A phenylalanine in a loop near the C-terminal end is the most distinctive residue of this site on ribosome maturation factor RimP from Corynebacterium efficiens. Beyond its aromatic ring, the site takes in a strand and a helix bearing both leucines and acidic side chains.

Target sequence: MAFPTAEELTALIAPVVATRHLDVEGLRVTKAGPKSTVAIKLDSDSRPDLDLLEVVSQEIGELFDAAEARGELSFGAGYLLEVSTPGVDMPLTQPRHWRRNRTRLVSLDVDGKKRIARIGALNAEETAVILIERNKKALSVTVLELANSPRAVVEIEFAKPAQDELDLAGRTFDEAVEETDH

Starting minibinder, 91 residues: MKIEIEKSPDGRERTLRLSERGVSFIATVVIAYSENDPYSIYPLLQLRPIEEFGGLSKEERRRIRKELVKKMKEEFPKLIKKLEEEFRRRQ

Predicted starting complex, target first:
Amino acid sequence: MAFPTAEELTALIAPVVATRHLDVEGLRVTKAGPKSTVAIKLDSDSRPDLDLLEVVSQEIGELFDAAEARGELSFGAGYLLEVSTPGVDMPLTQPRHWRRNRTRLVSLDVDGKKRIARIGALNAEETAVILIERNKKALSVTVLELANSPRAVVEIEFAKPAQDELDLAGRTFDEAVEETDH
Amino acid sequence: MKIEIEKSPDGRERTLRLSERGVSFIATVVIAYSENDPYSIYPLLQLRPIEEFGGLSKEERRRIRKELVKKMKEEFPKLIKKLEEEFRRRQ
Repeated sequence: MAFPTAEELTALIAPVVATRHLDVEGLRVTKAGPKSTVAIKLDSDSRPDLDLLEVVSQEIGELFDAAEARGELSFGAGYLLEVSTPGVDMPLTQPRHWRRNRTRLVSLDVDGKKRIARIGALNAEETAVILIERNKKALSVTVLELANSPRAVVEIEFAKPAQDELDLAGRTFDEAVEETDH
Repeated sequence: MKIEIEKSPDGRERTLRLSERGVSFIATVVIAYSENDPYSIYPLLQLRPIEEFGGLSKEERRRIRKELVKKMKEEFPKLIKKLEEEFRRRQ
């Protein structure tokens, strides 16, 4: 029996994750040495704290142990389990990723060019998001359809955000479109 | 208990590693400005409880993990406060 796939392990942990109201943002199986590593990234709108991550990692380990004891899985020589939240370098590929990062800067890779924008509100259907861009001293508001998004990653901001950008980012989707329509 | 702090090459990340008897917790944090942000961005915490299976009983691993969590809860806020002070000076 081969080492479990990322898909099999994702399906196996789904009940534990759902009970804890966590999203699986990624699960990877890496076979770079004598032991495989199972790395699981979890998140939620409220953000898991250290206690929750520890409890969930224990529950996942017990789930894997039980499945192996039932003969449903085999981890061979064993594995290392990593449970974490996503890093800042995770691409924003789901509406919840954009929602959770509202008011932060995002870097968009448009044909090898880096474009920086501030994340505003999603529309009610969560199919589009407001982007606020500064060109010199002028602000512009654009609507990004999430299905057409270029690669997007949170851009770390070390300076205090400009209040005019924050004000626009805090507006509803409709308000932001109306206020800057010109 | 071994306590290690590593700074990433670009200086944007800190990794706090606590380890004991082959059990470790790793916390990586990136600090972004959030004091005046109504949708504050919390440091993204990557907690990697790397365990060696074998050599330790299930109960021993559980006990050590609880001790590492307790120590991380003591040390991580200190690291965050230090980084926030350093970050503020750059303003």

All structures and binding effects described here are computed predictions rather than measurements. Each trial makes one change to the current lead, the best binder so far.

## Trial 1: Asn36 to Asp

Binder Asn36 sits in a loop and only grazes target Lys160. Evaluating the change to Asp suggests unchanged predicted binding, so the starting design remains the current lead. Asp36 has no steady target contact, which probably leaves its new charge with little to do.

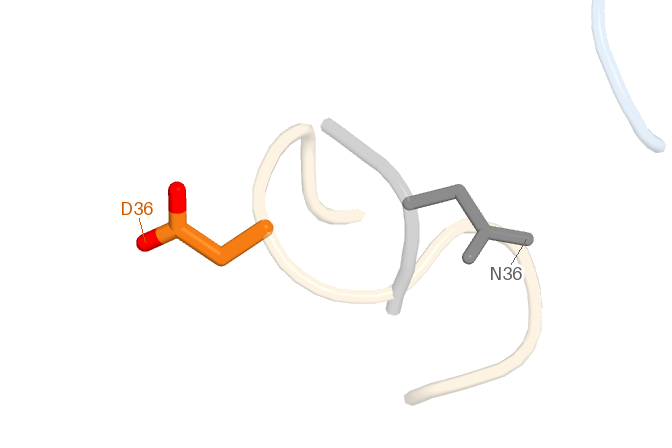
Asn36 to Asp, with the old binder laid onto the new pose, the old side chain gray and the new orange; target residues, otherwise blue, are too distant to appear. Each close-up shows one of several predicted models, with close polar atoms joined by dashes; the text follows the consensus of the predictions, so the two can differ.

## Trial 2: Gln46 to Glu

Gln46, in the binder's fourth strand, rests against target Ser84. The binder bearing Glu here is predicted to stick as well as the current lead, which stays. Glu46 still meets Ser84, presumably because it has nearly the same shape as glutamine.

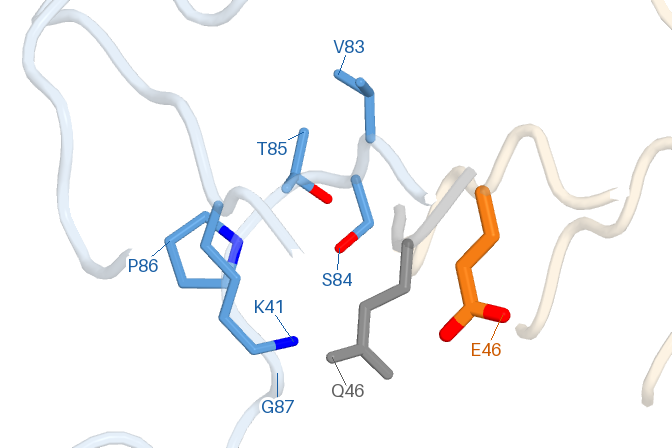
Gln46 to Glu, beside target Ser84, Thr85 and Pro86.

## Trial 3: Arg12 to Met

Binder loop residue Arg12 lies against the target's loop phenylalanine, Phe158. With Met in its place, the modelled association seems to hold, and the change is set aside. Met12 also touches the ring, suggesting that this contact needs no positive charge.

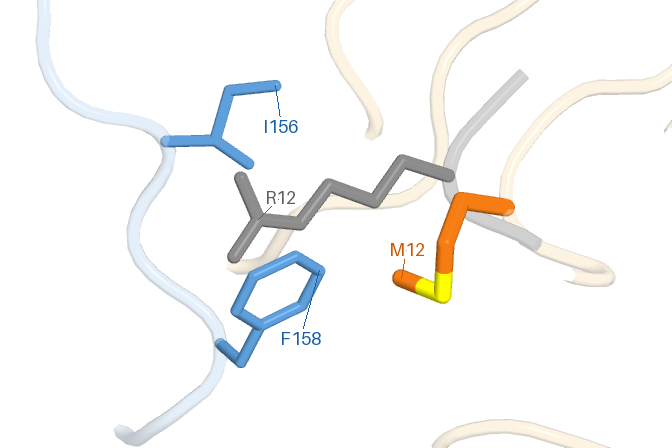
Arg12 to Met, with target Ile156 and Phe158.

## Trial 4: Pro49 to Ile

Pro49, in the binder's fourth strand, touches target Glu82. Against the current lead, Ile here likely wins on predicted binding by a large margin, and this variant becomes the current lead.

Ile49 packs against target Leu53 and Glu54, and its backbone hydrogen-bonds to that of target Val83. The pose shifts: binder Val30 reaches target Phe158, binder Gln46 engages target Thr85 and Pro86, and binder Leu45 leaves target Leu50. Proline lacks the backbone NH used in strand pairing, so the gain plausibly combines better pairing with a hydrophobic side chain that reaches the target helix.

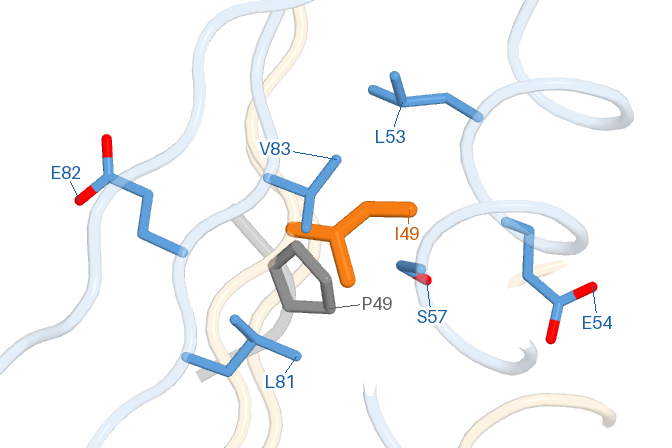
Pro49 to Ile, among target Leu53, Glu54, Glu82 and Val83.

## Trial 5: Glu35 to Asp

Binder Glu35, in a loop, brushes target Thr103 and Leu166. Modelling the shorter Asp suggests unchanged binding, and the current lead stands. Asp35 only skims target Arg102, Thr103 and Arg104, so neither acid appears to find a firm partner.

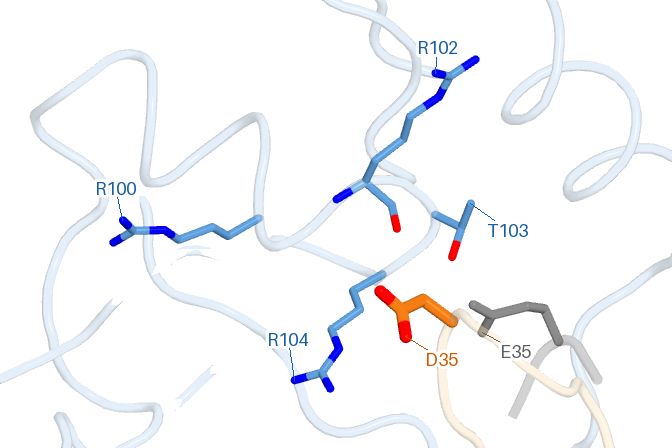
Glu35 to Asp near target Arg102, Thr103 and Arg104, with the old binder laid onto the new pose.

## Trial 6: Ile49 to Leu

Binder Ile49 contacts target Leu53 and Glu54 and pairs with the backbone of Val83. The binder bearing Leu is expected to stick as well as the current lead, so Ile stays. Leu49 keeps those contacts and adds target Ser57, while binder Phe25 loses target Glu54. Either branching pattern seems to fit.

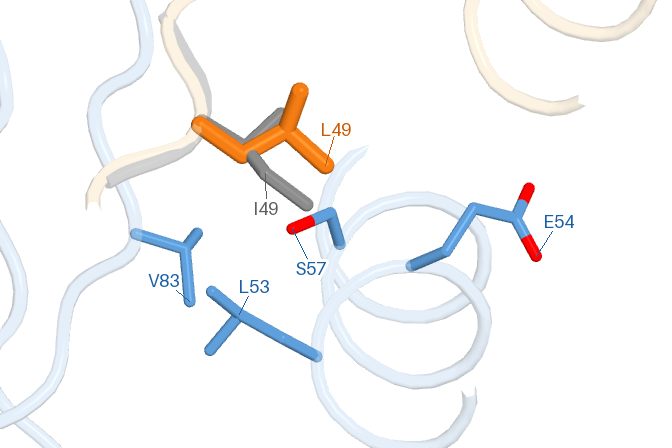
Ile49 to Leu, with target Leu53, Glu54, Ser57 and Val83.

## Trial 7: Arg62 to Lys

Arg62, on the binder's helix, forms a salt bridge with target Glu62. With Lys there, the computed association seems to hold, and the current lead is retained. Lys62 makes no lasting target contact. The bridge may be worth little, as is common where water competes for charged groups.

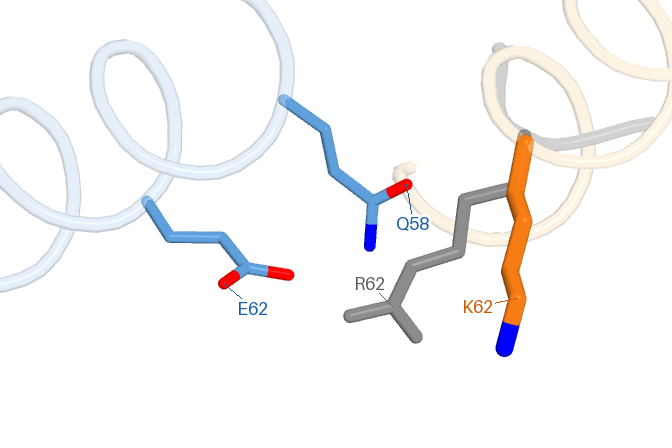
Arg62 to Lys, with target Gln58 and Glu62.

## Trial 8: Glu35 to Gly

Binder Glu35 has only glancing contact with target Thr103 and Leu166. Against the current lead, Gly at this loop position likely wins on predicted binding. It joins Ile49 in the new current lead.

The Gly35 backbone hydrogen-bonds to target Thr103. Nearby, binder Tyr33 gains packing against target Glu157, and binder Pro38 against target Lys160 and Gln163. Glycine permits backbone angles that Glu and Asp disfavor, which may let the loop settle closer. Removing the negative charge could also contribute.

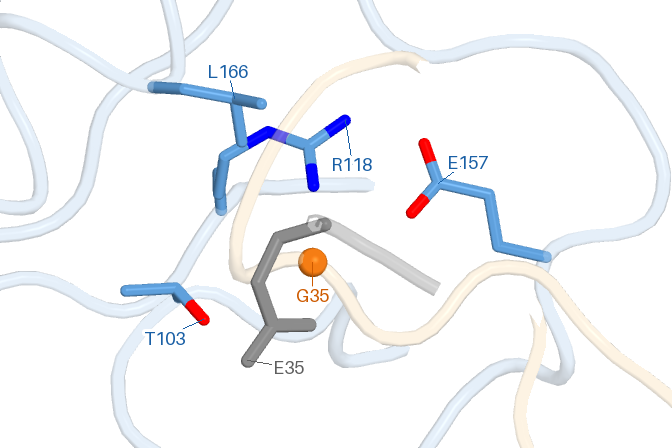
Glu35 to Gly, with target Thr103, Glu157 and Leu166.

## Trial 9: Glu51 to Arg

Glu51, in the binder's fourth strand, pairs backbone to backbone with target Leu81. Assessing the change to Arg suggests poorer predicted binding, so it is dropped.

Arg51 keeps the pairing and both touches and hydrogen-bonds to target Ser57, but binder Arg61 loses its salt bridge to target Asp65. The charge reversal may unsettle that arginine, at a cost the new contacts do not repay.

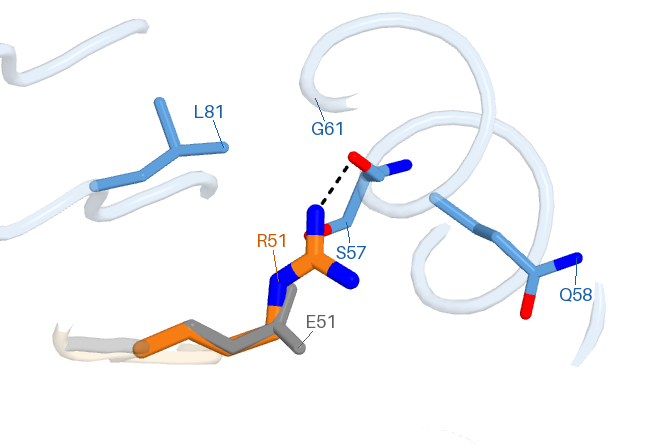
Glu51 to Arg, with target Ser57, Gln58, Gly61 and Leu81.

## Trial 10: Gln46 to Val

Binder Gln46 now hydrogen-bonds to the backbone of target Thr85 and lies against Pro86 and Gly87. The binder bearing Val is predicted to stick far worse than the current lead, and Gln stays.

Val46 scarcely reaches those three residues. Its short side chain cannot hydrogen-bond, so lost reach and polarity are the likely causes. Glu, tolerated here in the starting design, has both, although it was tried before the pose shifted.

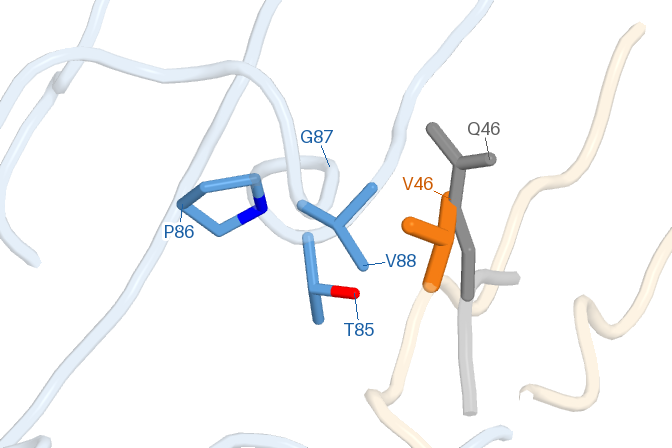
Gln46 to Val, with target Thr85, Pro86, Gly87 and Val88.

## Trial 11: Leu45 to Tyr

Leu45, in the same binder strand, lightly touches target Thr85 and Pro86. With Tyr, the predicted association seems to hold, leaving the current lead in place. Tyr45 merely brushes Thr85, while binder Ile49 gains target Ser57 and binder Leu44 loses target Ile156. The ring is probably tolerated because it lies mostly outside the interface.

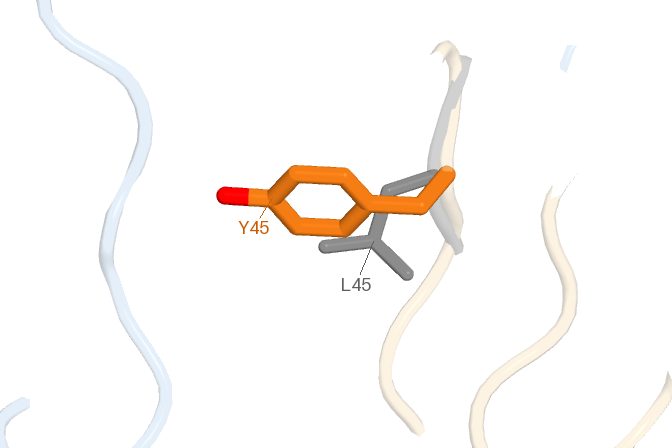
Leu45 to Tyr, with no target residue near enough to draw.

## Trial 12: Phe53 to His

Phe53, further along that binder strand, nestles against target Gly61, Tyr79 and Leu81, and its backbone hydrogen-bonds to target Lys35 and Tyr79. Against the current lead, His likely ties on predicted binding and is not adopted. His53 retains only the packing and backbone bond with Tyr79. The contacts do not explain why the losses cost so little.

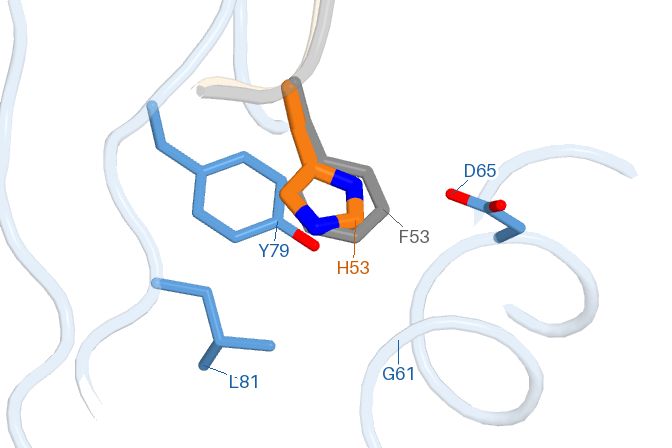
Phe53 to His, with target Gly61, Asp65, Tyr79 and Leu81.

## Trial 13: Ala32 to Thr

Ala32, in the binder's third strand, just reaches target Ile156 and Glu157. Modelling Thr here suggests unchanged binding, so Ala remains. Thr32 hydrogen-bonds to the backbone of Glu157, and the backbone of binder Tyr33 bonds to target Arg104, but binder Leu44 loses target Ile156. The gains and the loss may cancel.

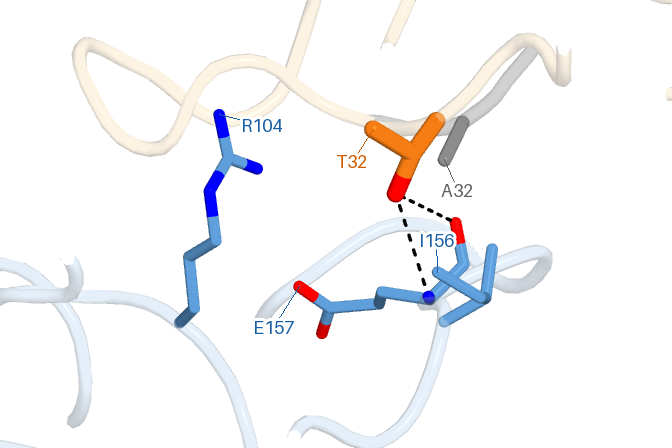
Ala32 to Thr, with target Arg104, Ile156 and Glu157.

## Trial 14: Asn36 to Asp beside Gly35

In the current lead's loop, Asn36 grazes target Thr103 and Leu166. The binder bearing Asp is expected to stick equally well, and Asn is kept. Asp36 makes the same faint contacts, suggesting that this position is still peripheral.

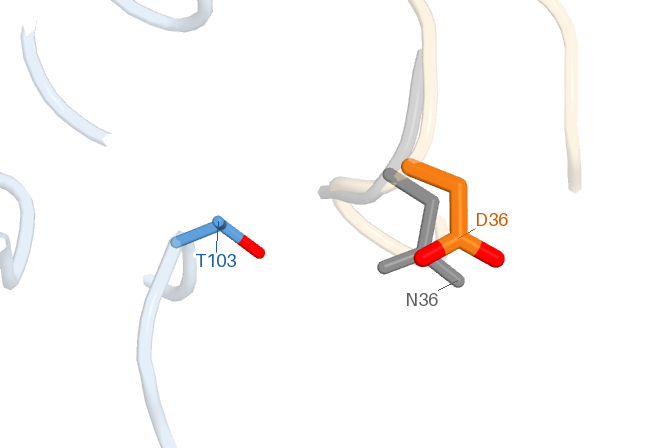
Asn36 to Asp, with target Thr103.

## Trial 15: Ile49 to Leu with Gly35 present

Binder Ile49 still meets target Leu53, Glu54 and the Val83 backbone. With Leu, the modelled association again seems to hold, and Ile stays. Leu49 preserves these contacts and adds target Ser57, while binder Phe25 parts from target Glu54. Hydrophobic bulk appears to matter more than exact shape.

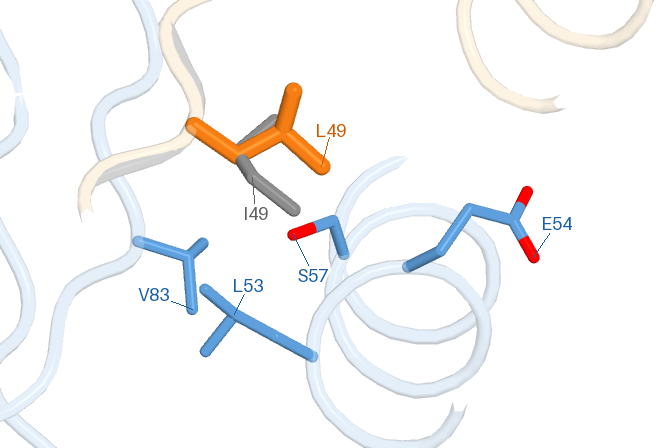
Ile49 to Leu, among target Leu53, Glu54, Ser57 and Val83.

## Trial 16: Glu52 to Arg

Glu52, in the binder's fourth strand, lies against target Lys35 and Leu80 and forms a salt bridge with the lysine. Against the current lead, Arg likely ties on computed binding and is not carried forward.

Arg52 touches only Leu80. Binder Phe53 gains target Asp65 but loses its backbone bond to Lys35, and the bridge from binder Arg62 to target Glu62 disappears. These ion pairs probably contribute little overall.

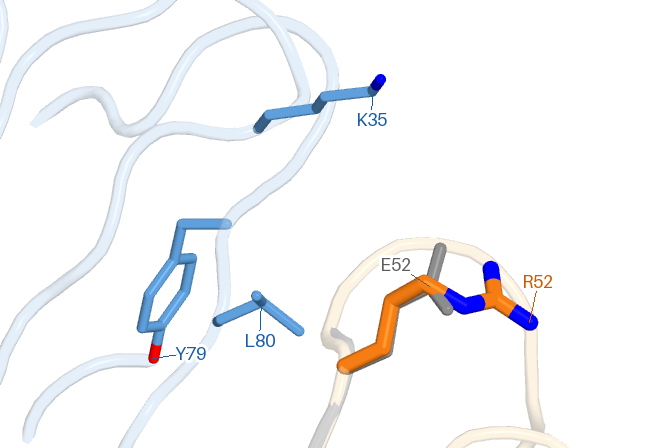
Glu52 to Arg, with target Lys35, Tyr79 and Leu80.

## Trial 17: Ile49 to Glu

Binder Ile49 sets its side chain against target Leu53 and Glu54 and its backbone against Val83. Evaluating Glu here suggests poorer predicted binding, and the current lead stands.

Glu49 loses those contacts and instead pairs with the backbone of target Leu81, while binder Lys73 gains packing against target Asp51. Unlike Ile or Leu, a carboxylate is probably ill suited to a spot between a leucine and another acid, so a backbone NH alone seems insufficient.

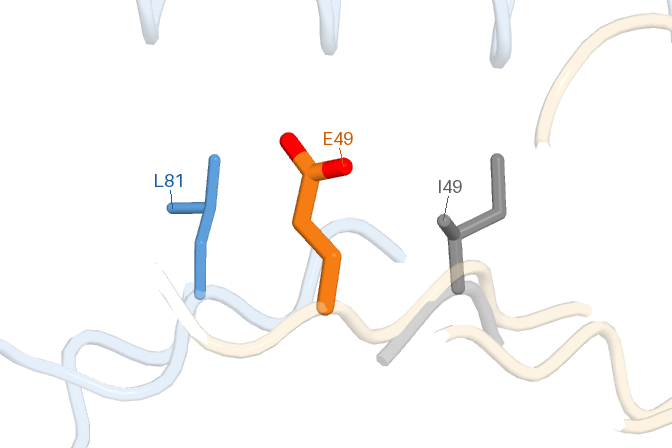
Ile49 to Glu near target Leu81, with the old binder laid onto the new pose.

## Trial 18: Arg12 to Tyr

Binder Arg12 reaches from its loop to target Phe158. The binder bearing Tyr is predicted to stick as well as the current lead, which is kept. Tyr12 also rests on Phe158, while binder Arg62 loses its bridge to target Glu62. Arg, Met and Tyr all seem to offer the ring enough surface.

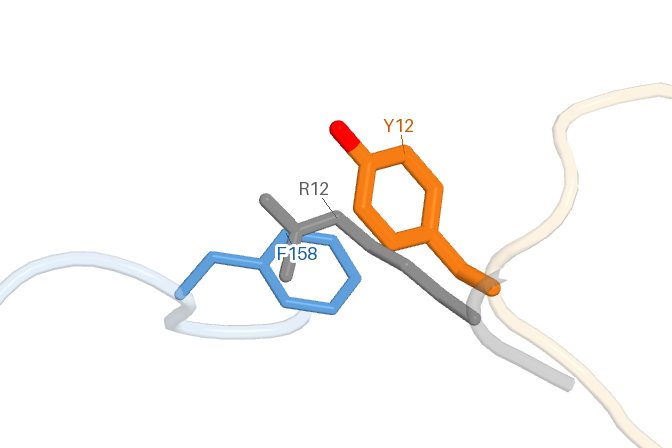
Arg12 to Tyr, with target Phe158.

## What the target wants

The best design carries Pro49 to Ile and Glu35 to Gly. It ranks far above the start in predicted binding, and its interface is modelled with confidence.

Final sequence: MKIEIEKSPDGRERTLRLSERGVSFIATVVIAYSGNDPYSIYPLLQLRIIEEFGGLSKEERRRIRKELVKKMKEEFPKLIKKLEEEFRRRQ

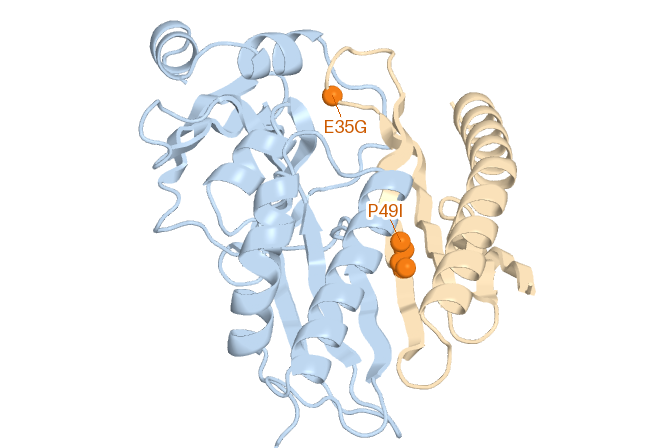
The final complex, with the target pale blue, the binder pale orange and the changed residues, Ile49 and Gly35, as orange spheres.

The predictions favor a binder strand that pairs with the target's backbone, joining binder positions 47, 49, 51 and 53 to target Thr85, Val83, Leu81 and Tyr79. Along it, binder position 49 does best with a branched hydrophobic residue, Ile or Leu, against target Leu53 and Glu54. Binder position 46 favors a long polar side chain such as Gln that reaches the target's Thr85 backbone. In the binder loop, Gly at 35 is preferred to either acid.

Binder Arg12, Val30, Tyr33 and Phe87 surround target Phe158, while binder Phe25 and Met72 cover target Leu50. Of these, only position 12 is varied, and it accepts Met or Tyr. The substitutions tried at binder positions 32, 36, 45, 52, 53 and 62 make little predicted difference, even when hydrogen bonds or salt bridges come or go. The choices the predictions disfavor in the binder's pairing strand are Pro or Glu at 49, Val at 46 and Arg at 51.